Reading a nanobody interface on a DUF35 domain protein, one substitution at a time

The target is a DUF35 domain-containing protein from Thermoproteaceae, and the sequence used here may be only one domain of it. The binder is a nanobody of 113 residues, numbered sequentially along the chain. Every structure and every binding effect described below is a computed prediction; nothing has been measured.

Target sequence: MRRVKYFPEVMEIEAYVYTAGPVGTKWLEALESGRLTAAYCPKCGRLYMPPKMYCPHDFQEVTELREVAPLGVVETYTVIHRDFYGEPLKEPRVLAFIKFPGVEGGLIHYVKTDRPRVGMKVRPRWRADRRGLVTDIEYFEEA

Starting binder sequence: QVQLVESGGGLVQPGRSLRLSCAASGYDLSLFPVAWYRQAPGKQRELVASISFDGKTNYADSVKGRFTISRDNGKNTVYLQMNSLKPEDTAVYYCNVYDPEYWGQGTQVTVSS

The two are predicted to dock like this:
Amino acid sequence: MRRVKYFPEVMEIEAYVYTAGPVGTKWLEALESGRLTAAYCPKCGRLYMPPKMYCPHDFQEVTELREVAPLGVVETYTVIHRDFYGEPLKEPRVLAFIKFPGVEGGLIHYVKTDRPRVGMKVRPRWRADRRGLVTDIEYFEEA
Amino acid sequence: QVQLVESGGGLVQPGRSLRLSCAASGYDLSLFPVAWYRQAPGKQRELVASISFDGKTNYADSVKGRFTISRDNGKNTVYLQMNSLKPEDTAVYYCNVYDPEYWGQGTQVTVSS
Repeated sequence: MRRVKYFPEVMEIEAYVYTAGPVGTKWLEALESGRLTAAYCPKCGRLYMPPKMYCPHDFQEVTELREVAPLGVVETYTVIHRDFYGEPLKEPRVLAFIKFPGVEGGLIHYVKTDRPRVGMKVRPRWRADRRGLVTDIEYFEEA
Repeated sequence: QVQLVESGGGLVQPGRSLRLSCAASGYDLSLFPVAWYRQAPGKQRELVASISFDGKTNYADSVKGRFTISRDNGKNTVYLQMNSLKPEDTAVYYCNVYDPEYWGQGTQVTVSS
């Protein structure tokens, strides 16, 4: 499995799903439909986000997705004050690692909030014009 | 302060039925996938049944057609209906949620003449 990149101008979340193969494609298609899903291991019942081709616990091939509650919790975050070139942002951006109920792993995504905090509950705000990308969720917001 | 409490176990004859309940407190079970596991003495814990956030169910081959998992979100409870019980179903049954990971203390099911 490839490591996640955290650079703001690079779509690091897309790199996750390209390494996940066919189940990653299904995952992006679910996002295009406005559905948040996780990869399901039929042997142990665990759920993974981003999707994985094989269960890390029992090496069972993973080909199925299950819908997850669209209610996340901020596990950790950083506040970004400058762009890649070092120029001040017009306003700071919150980049968070977001966990979902019953899901191993999570998503790295922007949270639109002036009060970021660990444990904050968040929900996705979906773009209307979705294209099968992680950015089909425009940002998460406090739920 | 989160608690999962299993109930409904007991001693029954082969061919009979039991319904197990997993009630949660301090925790909204409706947001989570929930699983039933069982562990017989000297054996590894095994997945019996699971129910996803959206209601999709999955079963171990050994129980398909005999066991039914369901949830009642209004009661914050998940059930395992166990029909046509066999001696091989004898085990401690646990309910579980994952991430964060919580287990109940288990309920004993014994199927014996």

In its modelled pose, the starting design covers a patch of the target that runs from Tyr40 through Leu47, continues from Arg66 to Leu71, and takes in Pro101, Gly102 and Glu104. From the binder's first loop (CDR1), Leu31 and Phe32 rest against target Pro101, with Leu31 also touching Ala69, while Pro33 meets target Leu47. The second loop (CDR2) lies along Arg66 to Pro70: Ser52 and Lys56 touch Arg66, Phe53 covers Val68, Ala69 and Pro70, Asp54 sits close to Glu67, and Asn58 reaches Tyr40. In the third loop (CDR3), Tyr98 lies on Arg46 and Asp99 forms a salt bridge with Lys99. From the framework, the side chain of Tyr37 hydrogen-bonds to the backbone of Cys44. In each problem below, the parent sequence is the best design so far.

1. Problem: Asn58 to Asp puts a negative charge at the end of CDR2. If this were the only difference from the parent sequence, would predicted binding remain the same? Solution: No, it is predicted to increase, so Asp58 is carried forward. Asn58 hydrogen-bonds to target Tyr40 and Arg66 and lies against Tyr40. Asp58 keeps the contact with Tyr40, and the binder's framework Leu47 now touches target Lys43. The likely benefit is a negative charge near the positive Arg66, although the modelled hydrogen bonds are lost.

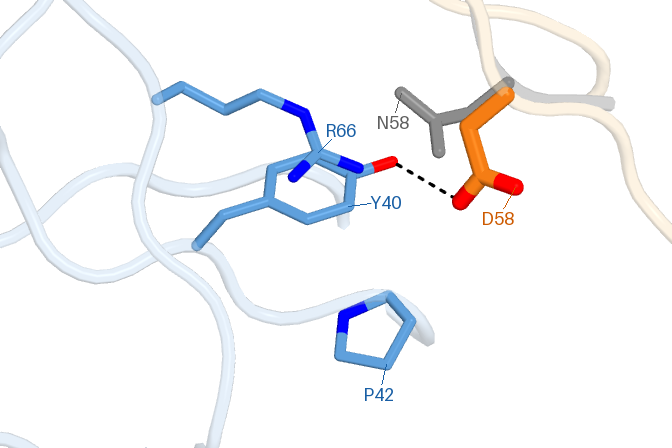
Close-up of Asn58 to Asp with target residues Tyr40, Pro42 and Arg66; the old side chain is gray, the new one orange and the target blue. These views use one predicted model apiece and draw its polar contacts as dashes; the text goes by what most predictions agree on, which may be fewer bonds.

2. Problem: Phe53 to Tyr adds a hydroxyl group to an aromatic ring in CDR2. What verdict would you give it for binding the target? Solution: Favourable; predicted binding goes up, and Tyr53 joins the parent sequence. Phe53 covers target Val68, Ala69 and Pro70. Tyr53 holds all three and also touches Glu67. A plausible reason is that the ring keeps its greasy contacts while the polar hydroxyl tolerates a charged neighbour.

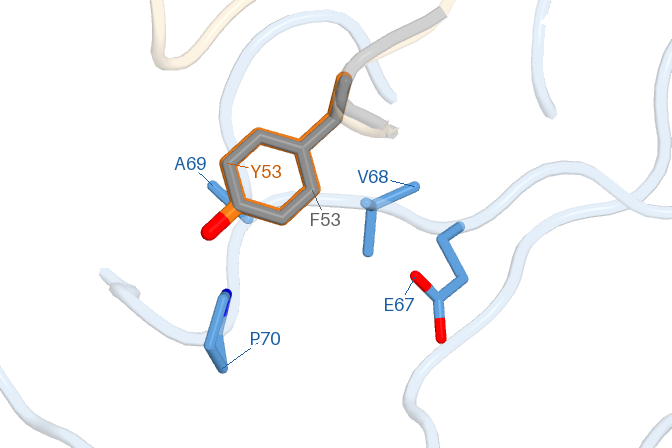
Close-up of Phe53 to Tyr with target residues Glu67, Val68, Ala69 and Pro70.

3. Problem: Pro33 to Thr in CDR1 is paired with Tyr98 to Asp in CDR3. Would this design hold the target more firmly? Solution: No, far less firmly by prediction, and the parent sequence stands. There, Pro33 touches target Leu47 and Gly102, while Tyr98 lies on Arg46 and its backbone hydrogen-bonds with that of Gly102. With both substitutions, the model finds no placement it trusts. Losing the aromatic ring at 98 may matter, but the pair cannot be separated.

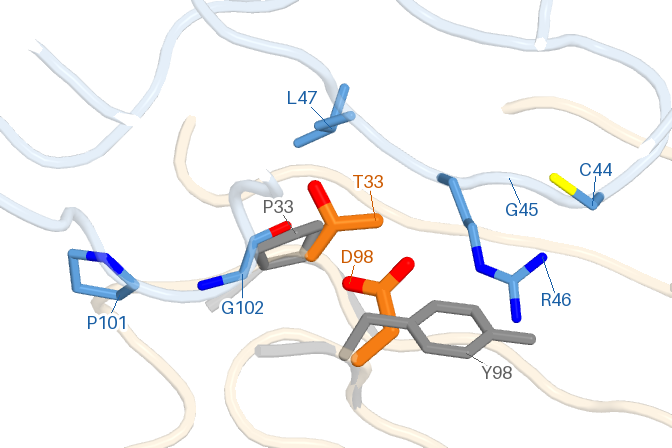
Close-up of Pro33 to Thr and Tyr98 to Asp, laid onto the earlier design's pose, with target residues Cys44, Gly45, Arg46, Leu47, Pro101 and Gly102.

4. Problem: Three substitutions arrive together: Leu31 to Ile in CDR1, Asp58 to Gln in CDR2 and Tyr98 to Glu in CDR3. Would you keep this variant or drop it? Solution: Drop it; predicted binding suffers badly. In the parent sequence, Leu31 touches target Ala69 and Pro101, Asp58 forms a salt bridge with Arg66, and Tyr98 lies on Arg46. The variant has no reliable pose. Gln58 has no charge to offer Arg66, which may contribute, but no single change can be blamed.

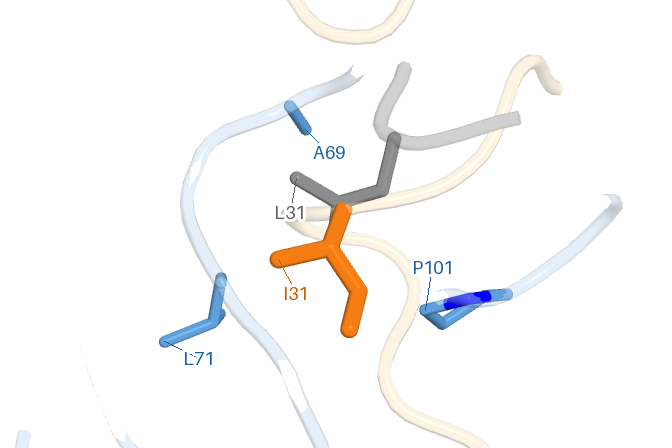
Close-up of Leu31 to Ile with target residues Ala69, Leu71 and Pro101.

5. Problem: Ser52 to Asp swaps a small polar side chain in CDR2 for a charged one. Does it help or hurt? Solution: It hurts, and by a large margin in the prediction, so Ser52 stays. Ser52 sits snugly against target Arg66. Asp52 makes only faint contact with Arg66 and Glu67. An attraction to Arg66 might be expected, but the negative Glu67 is just as near and probably works against it.

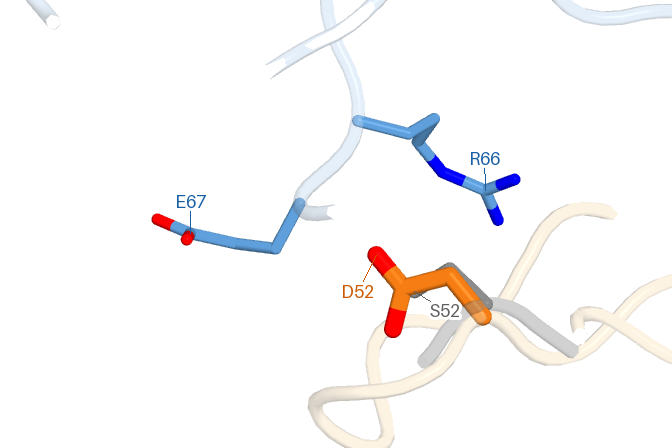
Close-up of Ser52 to Asp with target residues Arg66 and Glu67.

6. Problem: Asp54 to Glu lengthens one acidic side chain in CDR2, while Asp58 to Tyr replaces another with an aromatic ring. If these were the only differences from the parent sequence, would predicted binding remain the same? Solution: No, it would decrease sharply, and both Asp residues remain. Asp54 touches target Glu67 despite their like charges; Asp58 touches Tyr40 and pairs with Arg66. The new model settles on no dependable pose. Tyr58 gives up the charge that faces Arg66, a possible cause, though Glu54 may share the blame.

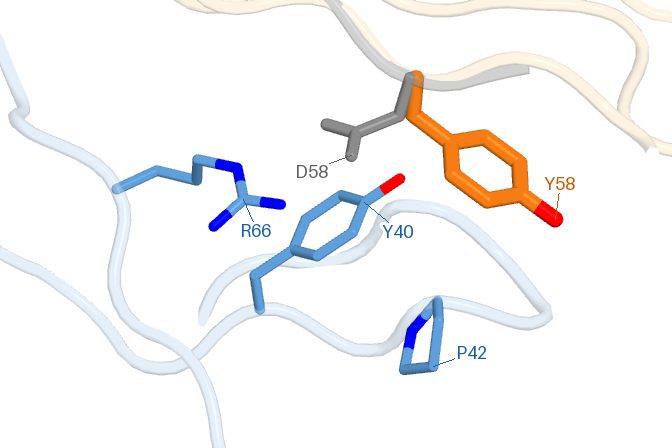
Close-up of Asp58 to Tyr, laid onto the earlier design's pose, with target residues Tyr40, Pro42 and Arg66.

7. Problem: Tyr98 to Pro, alone this time, puts a compact, rigid residue in CDR3. What verdict would you give it? Solution: Unfavourable; predicted binding goes down steeply, and Tyr98 is retained. Tyr98 covers target Arg46, and its backbone hydrogen-bonds with Gly102. With Pro98 the pose is no longer trustworthy. Proline lacks both the broad ring and a backbone N-H, so either loss could be responsible in this setting.

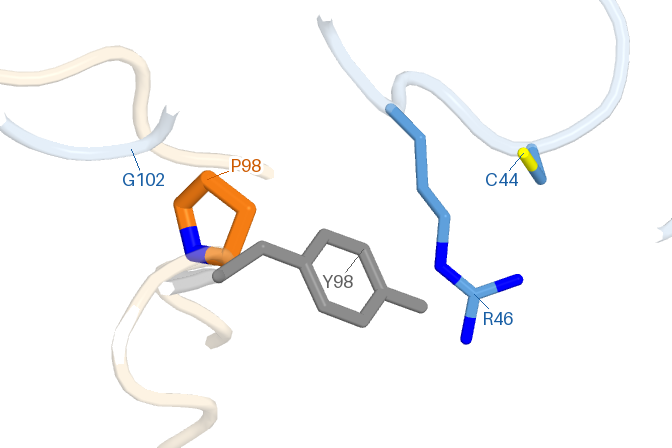
Close-up of Tyr98 to Pro, laid onto the earlier design's pose, with target residues Cys44, Arg46 and Gly102.

8. Problem: Asp54 to Arg reverses a charge in CDR2, and Tyr98 to Ala trims CDR3 to a stub. Would the binder hold the target more firmly? Solution: No, much less firmly by prediction, so neither is kept. Arg54 does gain a salt bridge with target Glu67, where Asp54 had only a like-charged neighbour. Ala98 keeps the backbone hydrogen bond with Gly102 but loses the contact with Arg46. Perhaps the missing ring costs more than the new salt bridge returns, though the two effects are not isolated.

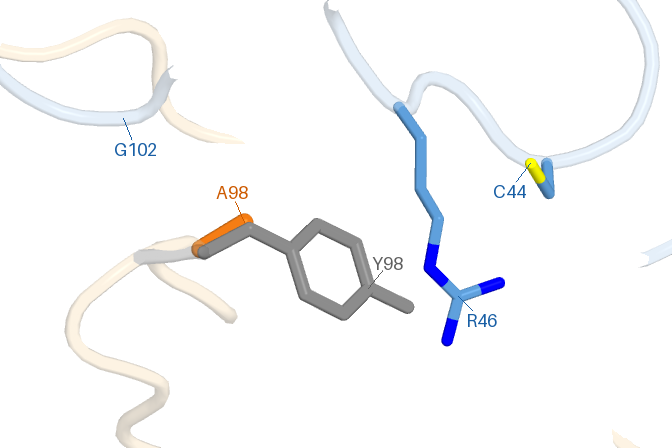
Close-up of Tyr98 to Ala with target residues Cys44, Arg46 and Gly102.

9. Problem: Asp54 to Val, on its own, replaces a charged side chain in CDR2 with a greasy one. Would you keep the variant or drop it? Solution: Drop it; predicted binding falls heavily. Asp54 touches target Glu67, and the Val54 model gives no pose to rely on. Removing a like charge might look like an improvement, so the listed contacts don't explain this result.

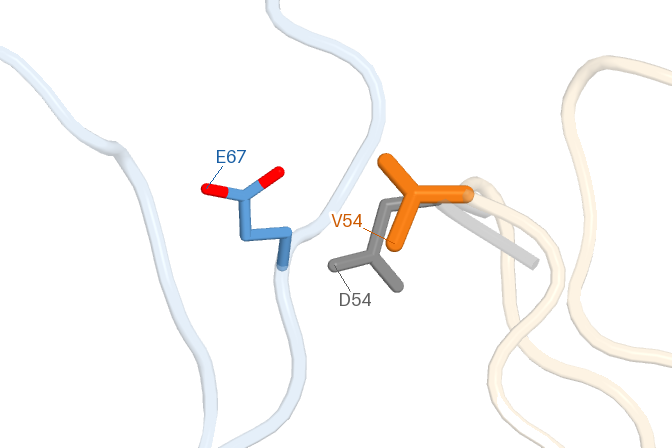
Close-up of Asp54 to Val with target residue Glu67.

10. Problem: Leu31 to Ala shortens a CDR1 side chain, and Tyr53 to Asn removes the CDR2 ring. Does the pair help or hurt? Solution: It hurts, severely in the prediction, and the parent sequence is unchanged. Leu31 touches target Ala69 and Pro101, while Tyr53 spans Glu67 to Pro70. With both cut back, no pose is convincing. Both changes remove nonpolar bulk from a largely greasy area, which is a likely reason, but their shares are unknown.

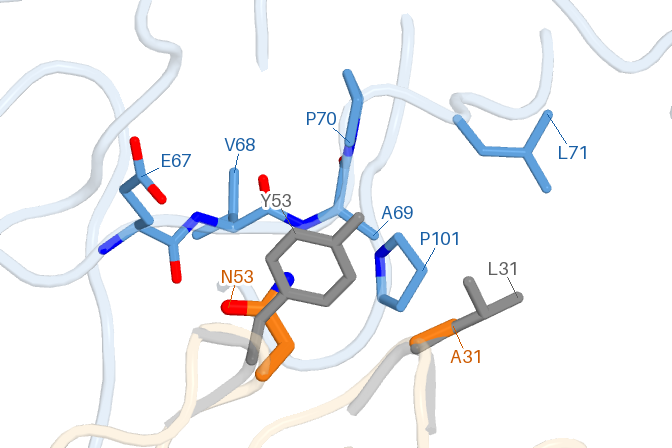
Close-up of Leu31 to Ala and Tyr53 to Asn, laid onto the earlier design's pose, with target residues Glu67, Val68, Ala69, Pro70, Leu71 and Pro101.

11. Problem: Leu31 to Ser makes CDR1 more polar, and Tyr98 to Phe strips a hydroxyl from CDR3. If these were the only differences from the parent sequence, would predicted binding remain the same? Solution: No, it would decrease by a wide margin, and both are discarded. Leu31 rests on target Ala69 and Pro101; Tyr98 rests on Arg46. The variant yields no firm pose. Since Phe98 keeps the ring, the small polar Ser31 is a reasonable suspect, though not a proven one.

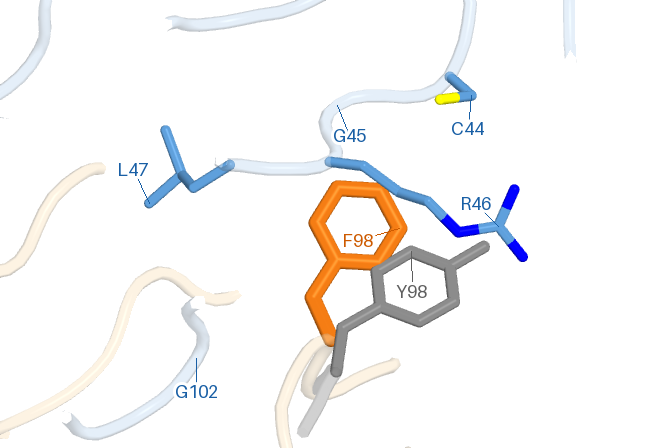
Close-up of Tyr98 to Phe, laid onto the earlier design's pose, with target residues Cys44, Gly45, Arg46, Leu47 and Gly102.

12. Problem: Phe32 to Met trades a CDR1 ring for a flexible chain, and Asp54 to Thr removes a charge from CDR2. What verdict would you give the pair? Solution: Unfavourable; predicted binding goes down greatly, so Phe32 and Asp54 remain. Phe32 lies over target Pro101 and Gly102, and Asp54 touches Glu67. Neither contact survives in a pose worth trusting. Loss of the flat ring may contribute, but Thr54 is changed at the same time.

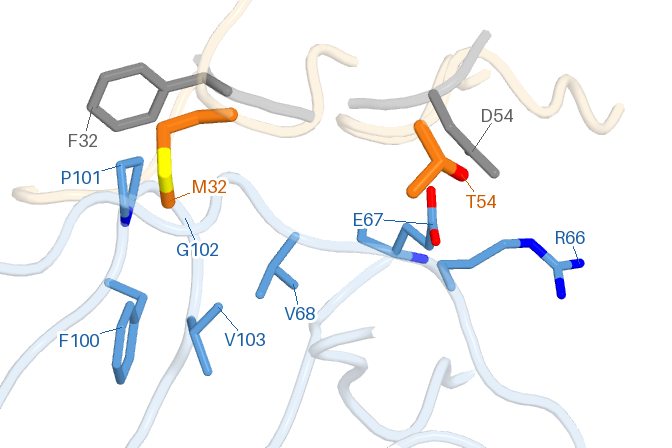
Close-up of Phe32 to Met and Asp54 to Thr, laid onto the earlier design's pose, with target residues Arg66, Glu67, Val68, Phe100, Pro101, Gly102 and Val103.

13. Problem: Phe32 to Tyr and Pro33 to Leu alter CDR1, while Tyr98 to Pro returns in CDR3. Would this design hold the target more firmly? Solution: Yes, more firmly by prediction, and all three substitutions enter the parent sequence. Tyr32 keeps the contacts with target Pro101 and Gly102. Leu33 gives up Gly102 but touches Tyr40 as well as Leu47, and Pro98 touches Arg46 and Gly102. Pro98 fails alone, so its acceptance here seems to depend on its new partners; the larger greasy Leu33 may be what helps.

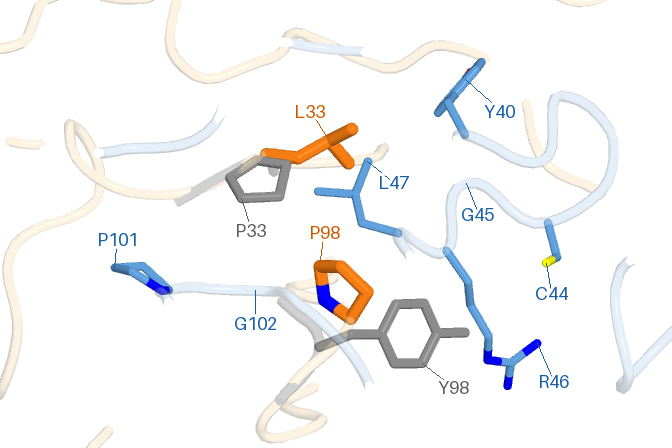
Close-up of Pro33 to Leu and Tyr98 to Pro with target residues Tyr40, Cys44, Gly45, Arg46, Leu47, Pro101 and Gly102.

14. Problem: Leu31 to Lys and Tyr32 to Val change CDR1, and Asp99 to Glu lengthens an acid in CDR3. Would you keep the variant or drop it? Solution: Drop it; predicted binding suffers a large loss. In the parent sequence, Leu31 touches target Ala69 and Pro101, Tyr32 covers Pro101 and Gly102, and Asp99 pairs with Lys99. No credible pose remains. A charged Lys31 suits a greasy spot poorly, which may be part of the cause, but three changes are mixed here.

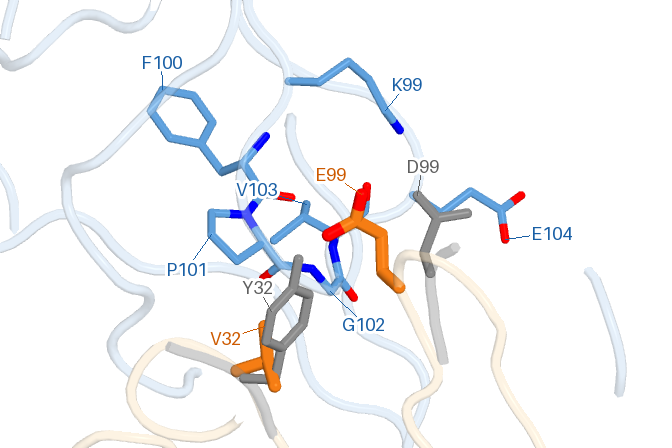
Close-up of Tyr32 to Val and Asp99 to Glu, laid onto the earlier design's pose, with target residues Lys99, Phe100, Pro101, Gly102, Val103 and Glu104.

15. Problem: Asp99 to Gly removes a side chain from CDR3, and Pro100 to Glu adds a charge beside it. Does the pair help or hurt? Solution: It helps, by prediction, and both are carried forward. Yet Asp99 gives up its salt bridge with target Lys99 and its backbone hydrogen bond with Gly102, leaving Gly99 with only slight contact to Arg46 and Glu104. Neither Pro100 nor Glu100 holds a steady contact. Pro98 shifts from Gly102 to Gly45 while staying on Arg46. These contacts don't explain the gain.

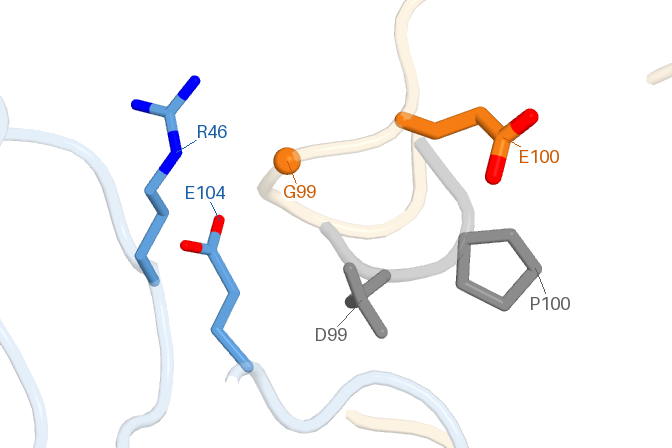
Close-up of Asp99 to Gly and Pro100 to Glu, with the old binder laid onto the new pose, and target residues Arg46 and Glu104.

The last design is therefore the best of the series, and it is predicted to bind far better than the start. It carries Tyr32, Leu33, Tyr53, Asp58, Pro98, Gly99 and Glu100.

Final binder sequence: QVQLVESGGGLVQPGRSLRLSCAASGYDLSLYLVAWYRQAPGKQRELVASISYDGKTDYADSVKGRFTISRDNGKNTVYLQMNSLKPEDTAVYYCNVPGEEYWGQGTQVTVSS

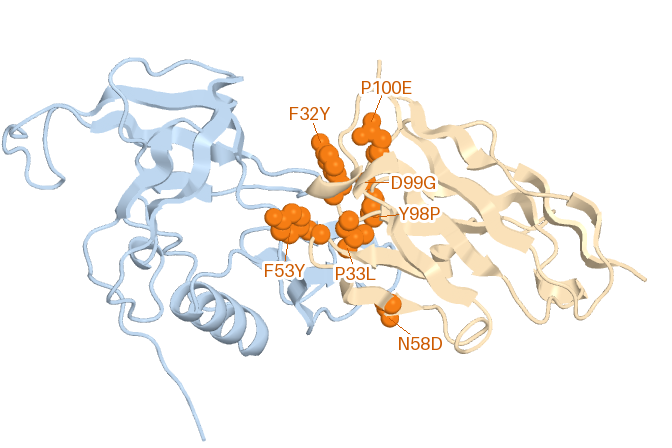
The whole final complex, with the target pale blue, the binder pale orange and the side chains that differ from the start shown as orange spheres.

What does this target want from a binder? The predictions favor a greasy and aromatic face with a few well-placed polar groups. At 53, an aromatic ring over target Val68, Ala69 and Pro70 serves well, and Tyr is favored over Phe. At 32, Phe and Tyr both suit Pro101 and Gly102, while Met and Val appear only in losing combinations. At 31, Leu fits against Ala69 and Pro101; Ile, Ala, Ser and Lys all lose, though never tested alone. At 33, Leu reaches Tyr40 and Leu47 in a winning combination.

Near Arg66, the predictions favor Asp over Asn at 58 and a small Ser at 52, where Asp is harmful. Asp54 is best left alone: Val fails by itself, and Glu, Arg and Thr fail in company, even though the contacts do not show why. CDR3 depends most on context. Pro98 loses alone but wins beside Tyr32 and Leu33, and Gly99 with Glu100 improves the prediction despite a lost salt bridge. The safest course is to preserve the contacts of CDR1 and CDR2, and to judge CDR3 changes together with their neighbours rather than by counting bonds.